# Minibinder variants against WhiB

The target is the transcriptional regulator WhiB from Actinomycetota.

Target sequence: MMWRQQAACRDSDTNIFFPDSDAQAGPALAICAECPVRDACLEFALTTNQPDGIWGGATETQRRRLRRRRRQAA

Starting binder sequence: SMSPKEREDAATKKYLLKMGKKYLKKLKKFSSKKAKRAVKVLKTLIKQVKKEPMTEKHEHGHMHQLDWAEEVLKKSEAEAAAQ

Predicted starting complex, target first:
């Protein structure tokens, strides 16, 4: 409950977080940078292997790199 | 008996599966890039909601997935009707 109620993206247009390209990700990244639950949002996307969208300030490309690093550190 | 939070999580899970499957079925009829992206997002949503108990950290993410997929579906249907 608290996590969902504190997300900075709660009141934003959903399409901002599903841009057509990384070049158009800027508005979503700016919102995520100020989000008090940014780390929880990113963790959700990493553990559920989200195929699309900006989650916790990370594009899908960035999340692929992060997941690879986690596997190498295991 | 279930706590108020457990009841809310169960209702959220049921809603996500119902609407996720509904939108997935409809979106599969379209071949646009956005429709194909939404199909992938919905398949991930359904898989994860089925595998794990609904928790507070998952609900927000899954609701964003569902909302976006609905918008993509509405746009796809409108474009088809205009042709």
């Amino acid at each position: 409950m608290m996590w969902r109620q504190q997300a900075a993206c709660r009141d934003s247009d959903t399409n901002i977080f599903f841009p057509d390209s990384d070049a158009q990700a800027g508005p979503a990244l700016a919102i995520c940078a100020e989000c008090p639950v940014r780390d929880a949002c990113l963790e959700f996307a990493l553990t559920t292997n989200q195929p699309d969208g900006i989650w916790g300030g990370a594009t899908e490309t960035q999340r692929r790199r992060l997941r690879r690093r986690r596997r190498q550190a295991a | 008996s279930m706590s108020p939070k457990e009841r809310e999580d169960a209702a959220t899970k049921k809603y996500l599966l119902k609407m996720g499957k509904k939108y997935l079925k409809k979106l599969k009829k379209f071949s646009s890039k956005k429709a194909k992206r939404a199909v992938k997002v919905l398949k991930t949503l359904i898989k994860q909601v089925k595998k794990e108990p609904m928790t507070e950290k998952h609900e927000h993410g899954h609701m964003h997935q569902l909302d976006w997929a609905e918008e993509v579906l509405k746009k796809s249907e409108a474009e088809a009707a205009a042709q």

Every structure and outcome here reflects a computed view of the interface, not a laboratory measurement.

Step 1. Basically, mutating E to W at binder position 59 leaves predicted binding where it was. In helix 3, E59 only grazes the target's R4, and the tryptophan finds no lasting partner. A large ring probably offers little so far out on the rim. The starting sequence remains the working design.

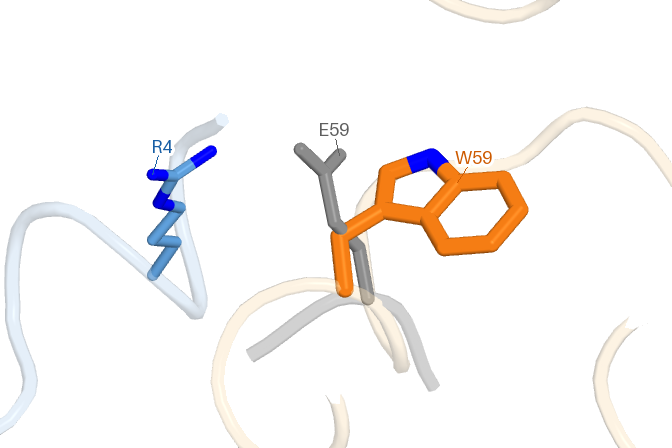
E to W at position 59 near target R4, with the old side chain gray, the new one orange and the target blue. Only one of the repeated predictions is pictured each time, with dashes for its possible hydrogen bonds; the description keeps to bonds found in a majority of the models.

Step 2. With K to D at position 34 and H to I at position 62, modelled binding is worse. K34 in helix 2 forms a salt bridge with target D20, while H62 in helix 3 rests against target F44. The variant cannot be placed reliably. An aspartate facing D20 would plausibly be repelled, but the two effects are not separated, and both mutations are dropped.

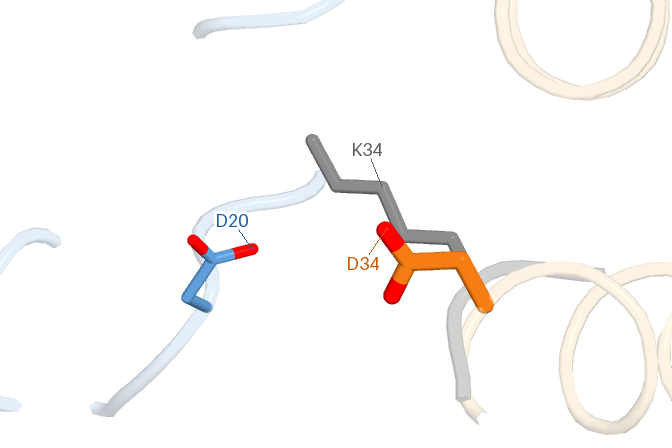
K to D at position 34 near target D20, with the variant laid onto the earlier design's pose.

Step 3. Computed affinity following R to Q at position 37 turns out lower. From helix 2, the arginine forms salt bridges with target D20 and D52 and hydrogen bonds to the backbone of target F18 and P19. The variant's pose is uncertain, but neutral glutamine cannot form salt bridges, which may explain the loss.

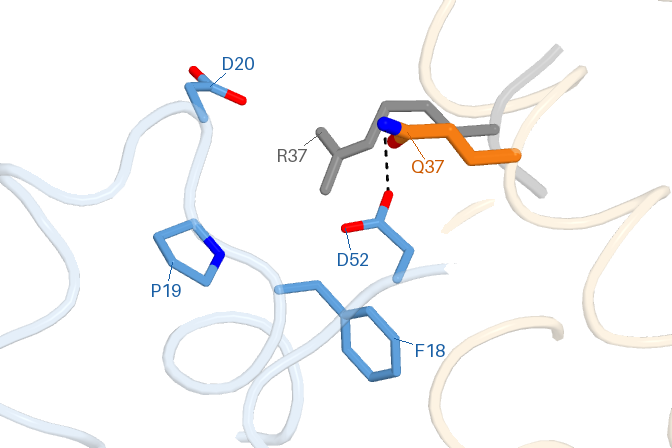
R to Q at position 37, with target F18, P19, D20 and D52.

Step 4. The variant with V to P at position 41 and Q to E at position 65 is predicted to be affinity-lowering. V41 brushes target F18, P51 and D52, while Q65 in helix 3 hydrogen bonds to target Q50 and lies against W55. No dependable pose emerges. Proline may disrupt helix 2, or glutamate may bring an unwelcome charge, and neither is kept.

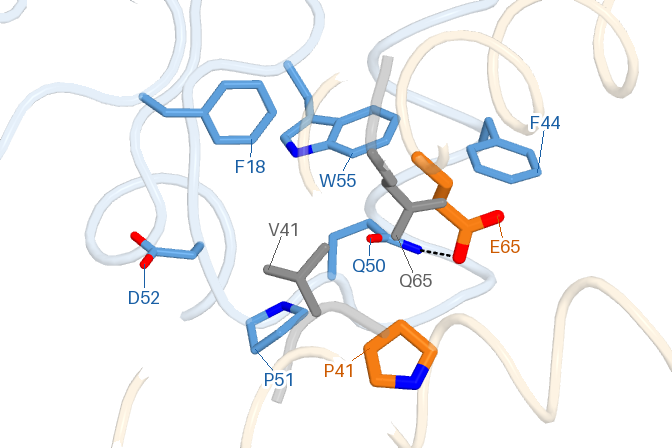
Q to E at position 65 and V to P at position 41, with target F18, F44, Q50, P51, D52 and W55.

Step 5. With R to A at position 37, affinity is expected to decrease. The new contacts are unresolved, but a methyl group has neither the charge nor the hydrogen bond donors that arginine offers the target's acidic loops. R37 stays.

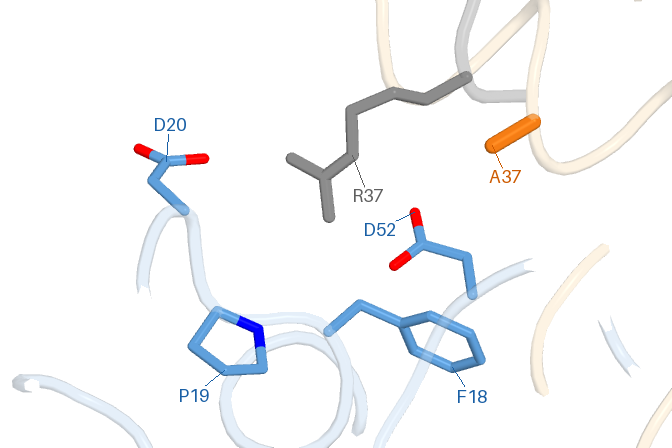
R to A at position 37, with target F18, P19, D20 and D52.

Step 6. The variant with R to K at position 37 and K to Q at position 75 looks, in prediction, like a worse binder than the working design. Lysine preserves the charge at 37, and K75 in helix 3 only skims target N15 to begin with. This pair gives no trustworthy pose and cannot alone show which mutation matters.

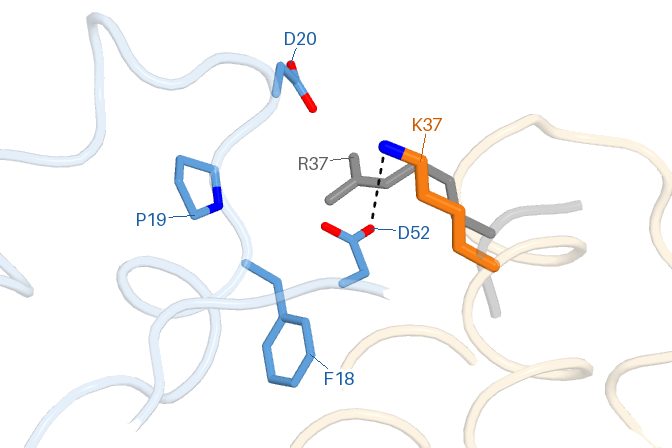
R to K at position 37, with target F18, P19, D20 and D52.

Step 7. Together, H to V at position 60 and W to Y at position 68 push predicted binding downward. Both sit in helix 3: H60 leans on target W3, R4 and C9, while W68 covers target T14, N15 and F18 and hydrogen bonds to N15. The smaller replacements may cover these surfaces less well, though their placement is uncertain. Both are discarded.

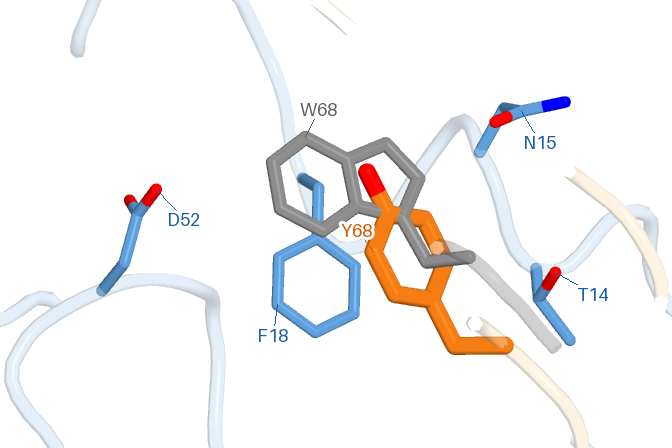
W to Y at position 68, with target T14, N15, F18 and D52.

Step 8. Under R to K at position 37 alone, modelled binding is worse, again without a settled pose. Since lysine, glutamine and alanine all fall short, charge alone seems insufficient. Arginine's broad guanidinium group probably matters because it can engage the target's aspartates and backbone at once. The working design is still the starting sequence.

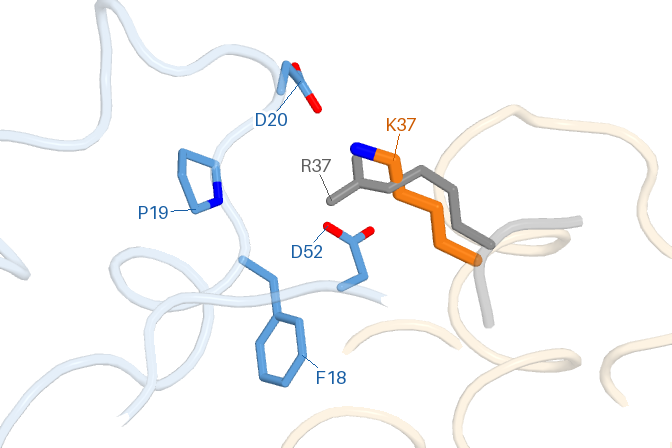
R to K at position 37 beside target F18, P19, D20 and D52.

Step 9. Predicted affinity following K to Q at position 57 turns out higher. The helix 3 lysine hardly reaches target W3 and F44, whereas glutamine settles against target W3 and A40. Elsewhere, binder R37 gains packing with target D52, and binder E71 with target T14. This largely nonpolar patch may prefer a side chain without positive charge. Q57 enters the working design.

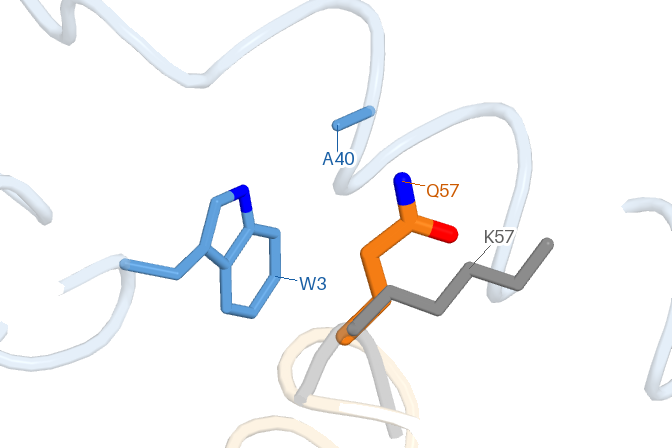
K to Q at position 57, with target W3 and A40.

Step 10. The variant with Q to K at position 57 and W to K at position 68 is computed to be strongly affinity-lowering. It undoes the previous gain and replaces the ring lying across target T14, N15 and F18 with a flexible, charged chain. Both probably contribute, although no reliable pose shows how. Neither carries forward.

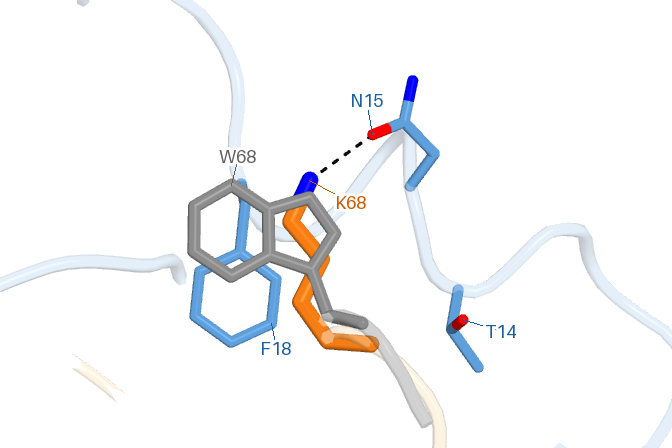
W to K at position 68, with target T14, N15 and F18.

Step 11. With Q to M at position 57, affinity is expected to stay put. Methionine keeps the contacts with target W3 and A40 and adds F44. Binder H64 gains target T14, while binder E71 loses both its T14 contact and its proximity to the like-charged target D13. These shifts may cancel, and Q57 stays.

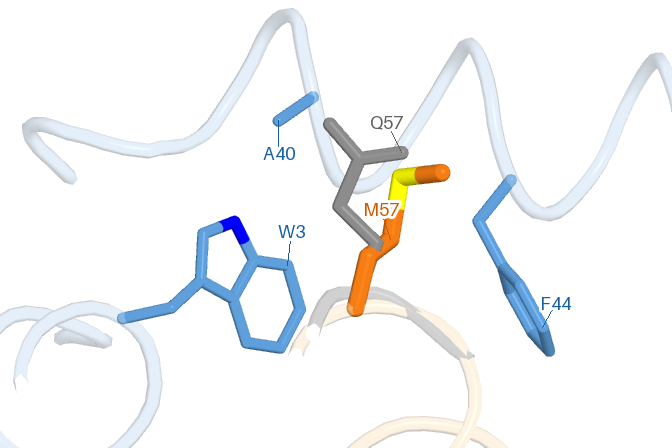
Q to M at position 57, with target W3, A40 and F44.

Step 12. The variant with Q to N at position 48 is modelled as a better binder than the working design. This helix 2 residue still sits against target T48 and now also hydrogen bonds to its backbone. Being one carbon shorter probably puts the amide at a more suitable distance. N48 is kept.

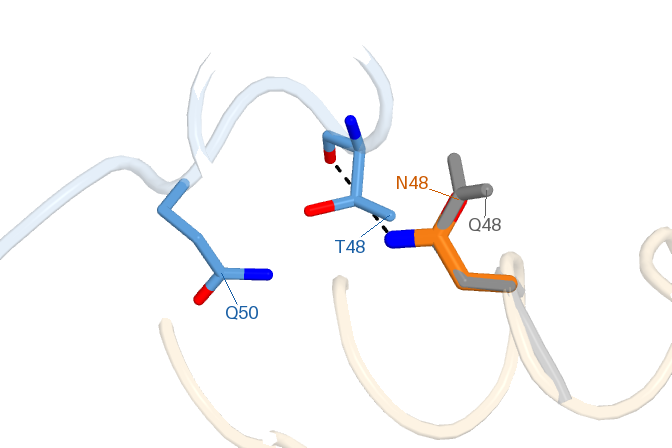
Q to N at position 48, with target T48 and Q50.

Step 13. Together, E to Y at position 52 and E to K at position 71 push predicted binding upward. In the binder's loop, E52 has no stable partner, but tyrosine meets target T48 and hydrogen bonds to the backbone of T47. In helix 3, E71 now only grazes target T14 and N15, whereas lysine makes a salt bridge with D13 and a hydrogen bond to T14.

Binder V41 and D67 also gain contacts with target D52 and T14, respectively, while binder Q57 loses its packing against target A40. Either the added loop contact or the complementary charge could explain the gain, and both mutations are kept.

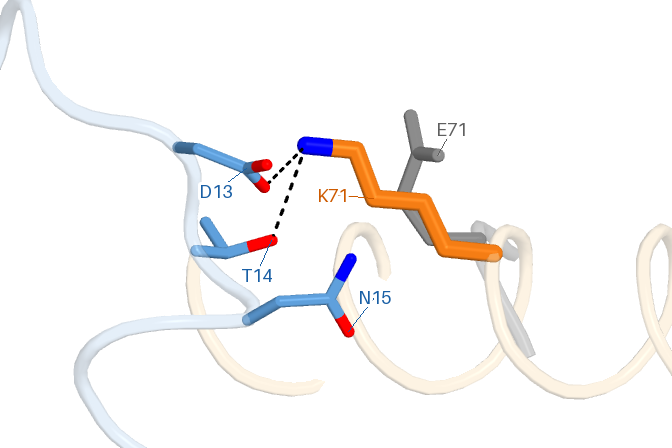
E to K at position 71, with target D13, T14 and N15.

Step 14. Under K to P at position 40 and W to N at position 68, modelled binding is far worse. K40 ordinarily rests on target P51, and the variant has no well-defined placement. Proline may distort helix 2, and asparagine is probably too small to replace tryptophan across target T14, N15 and F18. Both are dropped.

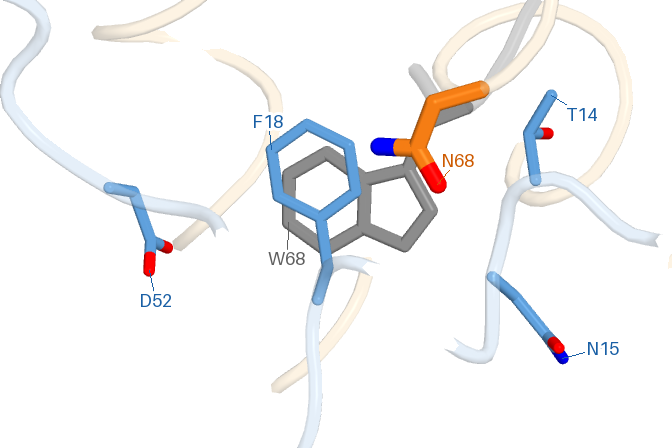
W to N at position 68, with target T14, N15, F18 and D52.

Step 15. Computed affinity following T to V at position 44 and Q to E at position 57 turns out essentially unchanged. In helix 2, valine meets target P51 as the similarly shaped threonine does. Q57 by now touches target W3 and F44 and hydrogen bonds to the A40 backbone, while glutamate retains only W3. Those lost contacts may be dispensable or offset by valine. The working design stands.

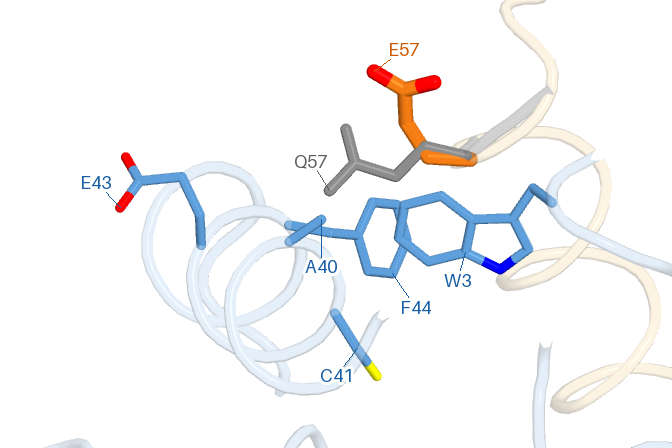
Q to E at position 57, with target W3, A40, C41, E43 and F44.

Step 16. The variant with N to H at position 48 is predicted to be strongly affinity-lowering. Yet histidine preserves both the packing and the backbone hydrogen bond with target T48. Binder E56 gains contact with target W3, and binder V41 loses target D52. The contacts do not explain so large a drop. N48 stays.

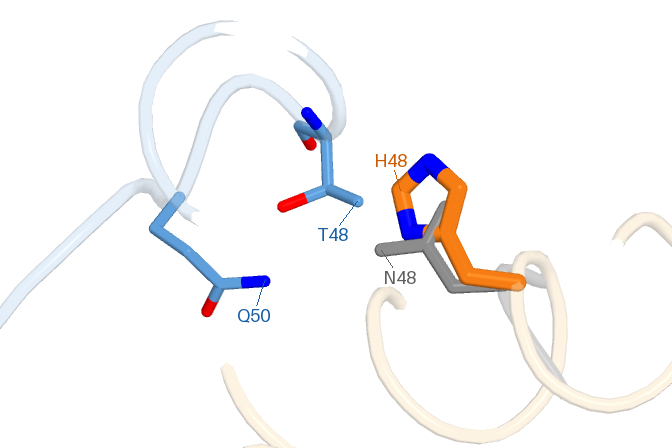
N to H at position 48, with target T48 and Q50.

Step 17. With H to F at position 62 and H to M at position 64, affinity is expected to increase. Phenylalanine takes over histidine's contact with target F44. H64 lies against target T14, F17, F18 and W55, and methionine trades F18 for C9. Less polar side chains on helix 3 plausibly suit these aromatic surfaces, though neither mutation can be credited separately. Both join the working design.

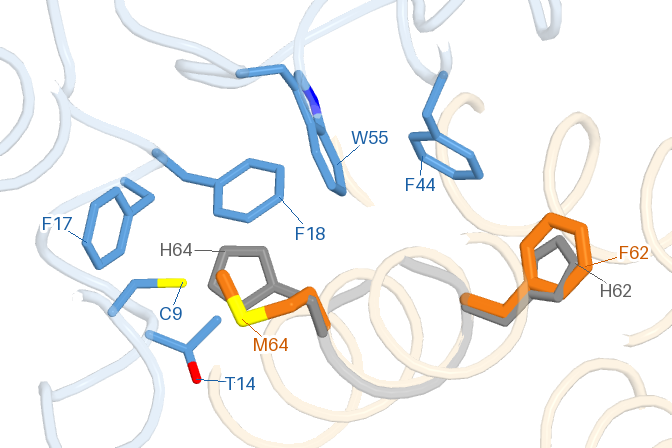
H to M at position 64 and H to F at position 62, with target C9, T14, F17, F18, F44 and W55.

Step 18. The variant with H to W at position 60 looks, in prediction, neither better nor worse than the working design. Histidine here touches only target W3, while tryptophan also reaches R4, A7, C9 and R10. Binder Q65 gains packing with target Q50, but binder M64 loses target C9 and F17, so the larger ring may simply redistribute contact. H60 is retained.

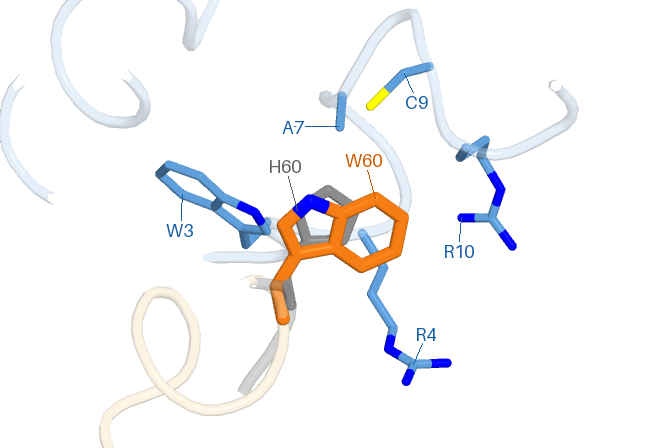
H to W at position 60, with target W3, R4, A7, C9 and R10.

The best design overall is the one from step 17, carrying N48, Y52, Q57, F62, M64 and K71. It is predicted to bind far better than the start, and its interface is modelled with confidence.

Final binder sequence: SMSPKEREDAATKKYLLKMGKKYLKKLKKFSSKKAKRAVKVLKTLIKNVKKYPMTEQHEHGFMMQLDWAEKVLKKSEAEAAAQ

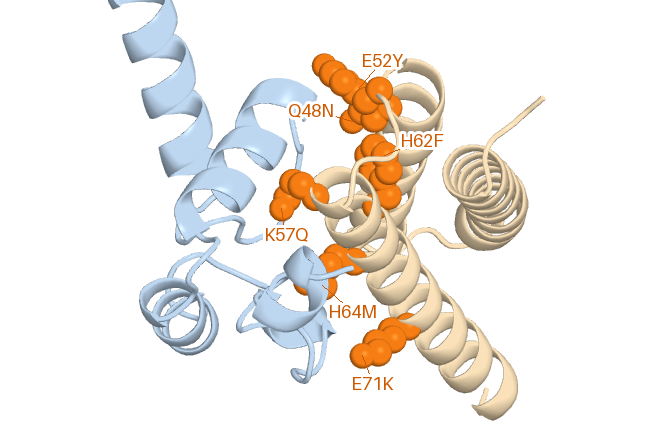
The whole final complex, with the target pale blue, the binder pale orange and side chains that differ from the start as orange spheres.

On binder helix 2, the predictions favor arginine at 37, facing target D20 and D52, with K34 also pairing with D20. Binder K40 and T44 rest on target P51. Position 48 does best with asparagine, ahead of glutamine and far ahead of histidine, and it shares target T48 with the binder's loop tyrosine at 52.

On helix 3, they favor designs with nonpolar side chains against the target's aromatic residues: phenylalanine at 62 on F44, methionine at 64 on F17 and W55, and tryptophan at 68 on F18. Glutamine or methionine suits position 57, beside target W3. Binder Q65, D67 and K71 supply polar partners for target Q50, T14 and D13, respectively.

The predictions argue against replacing R37, or placing histidine at 48 or lysine at 57. Paired mutations also suggest avoiding proline in helix 2, acidic residues at 34 or 65, and smaller side chains at 68. Extra bulk at 59 or 60 brings no predicted benefit.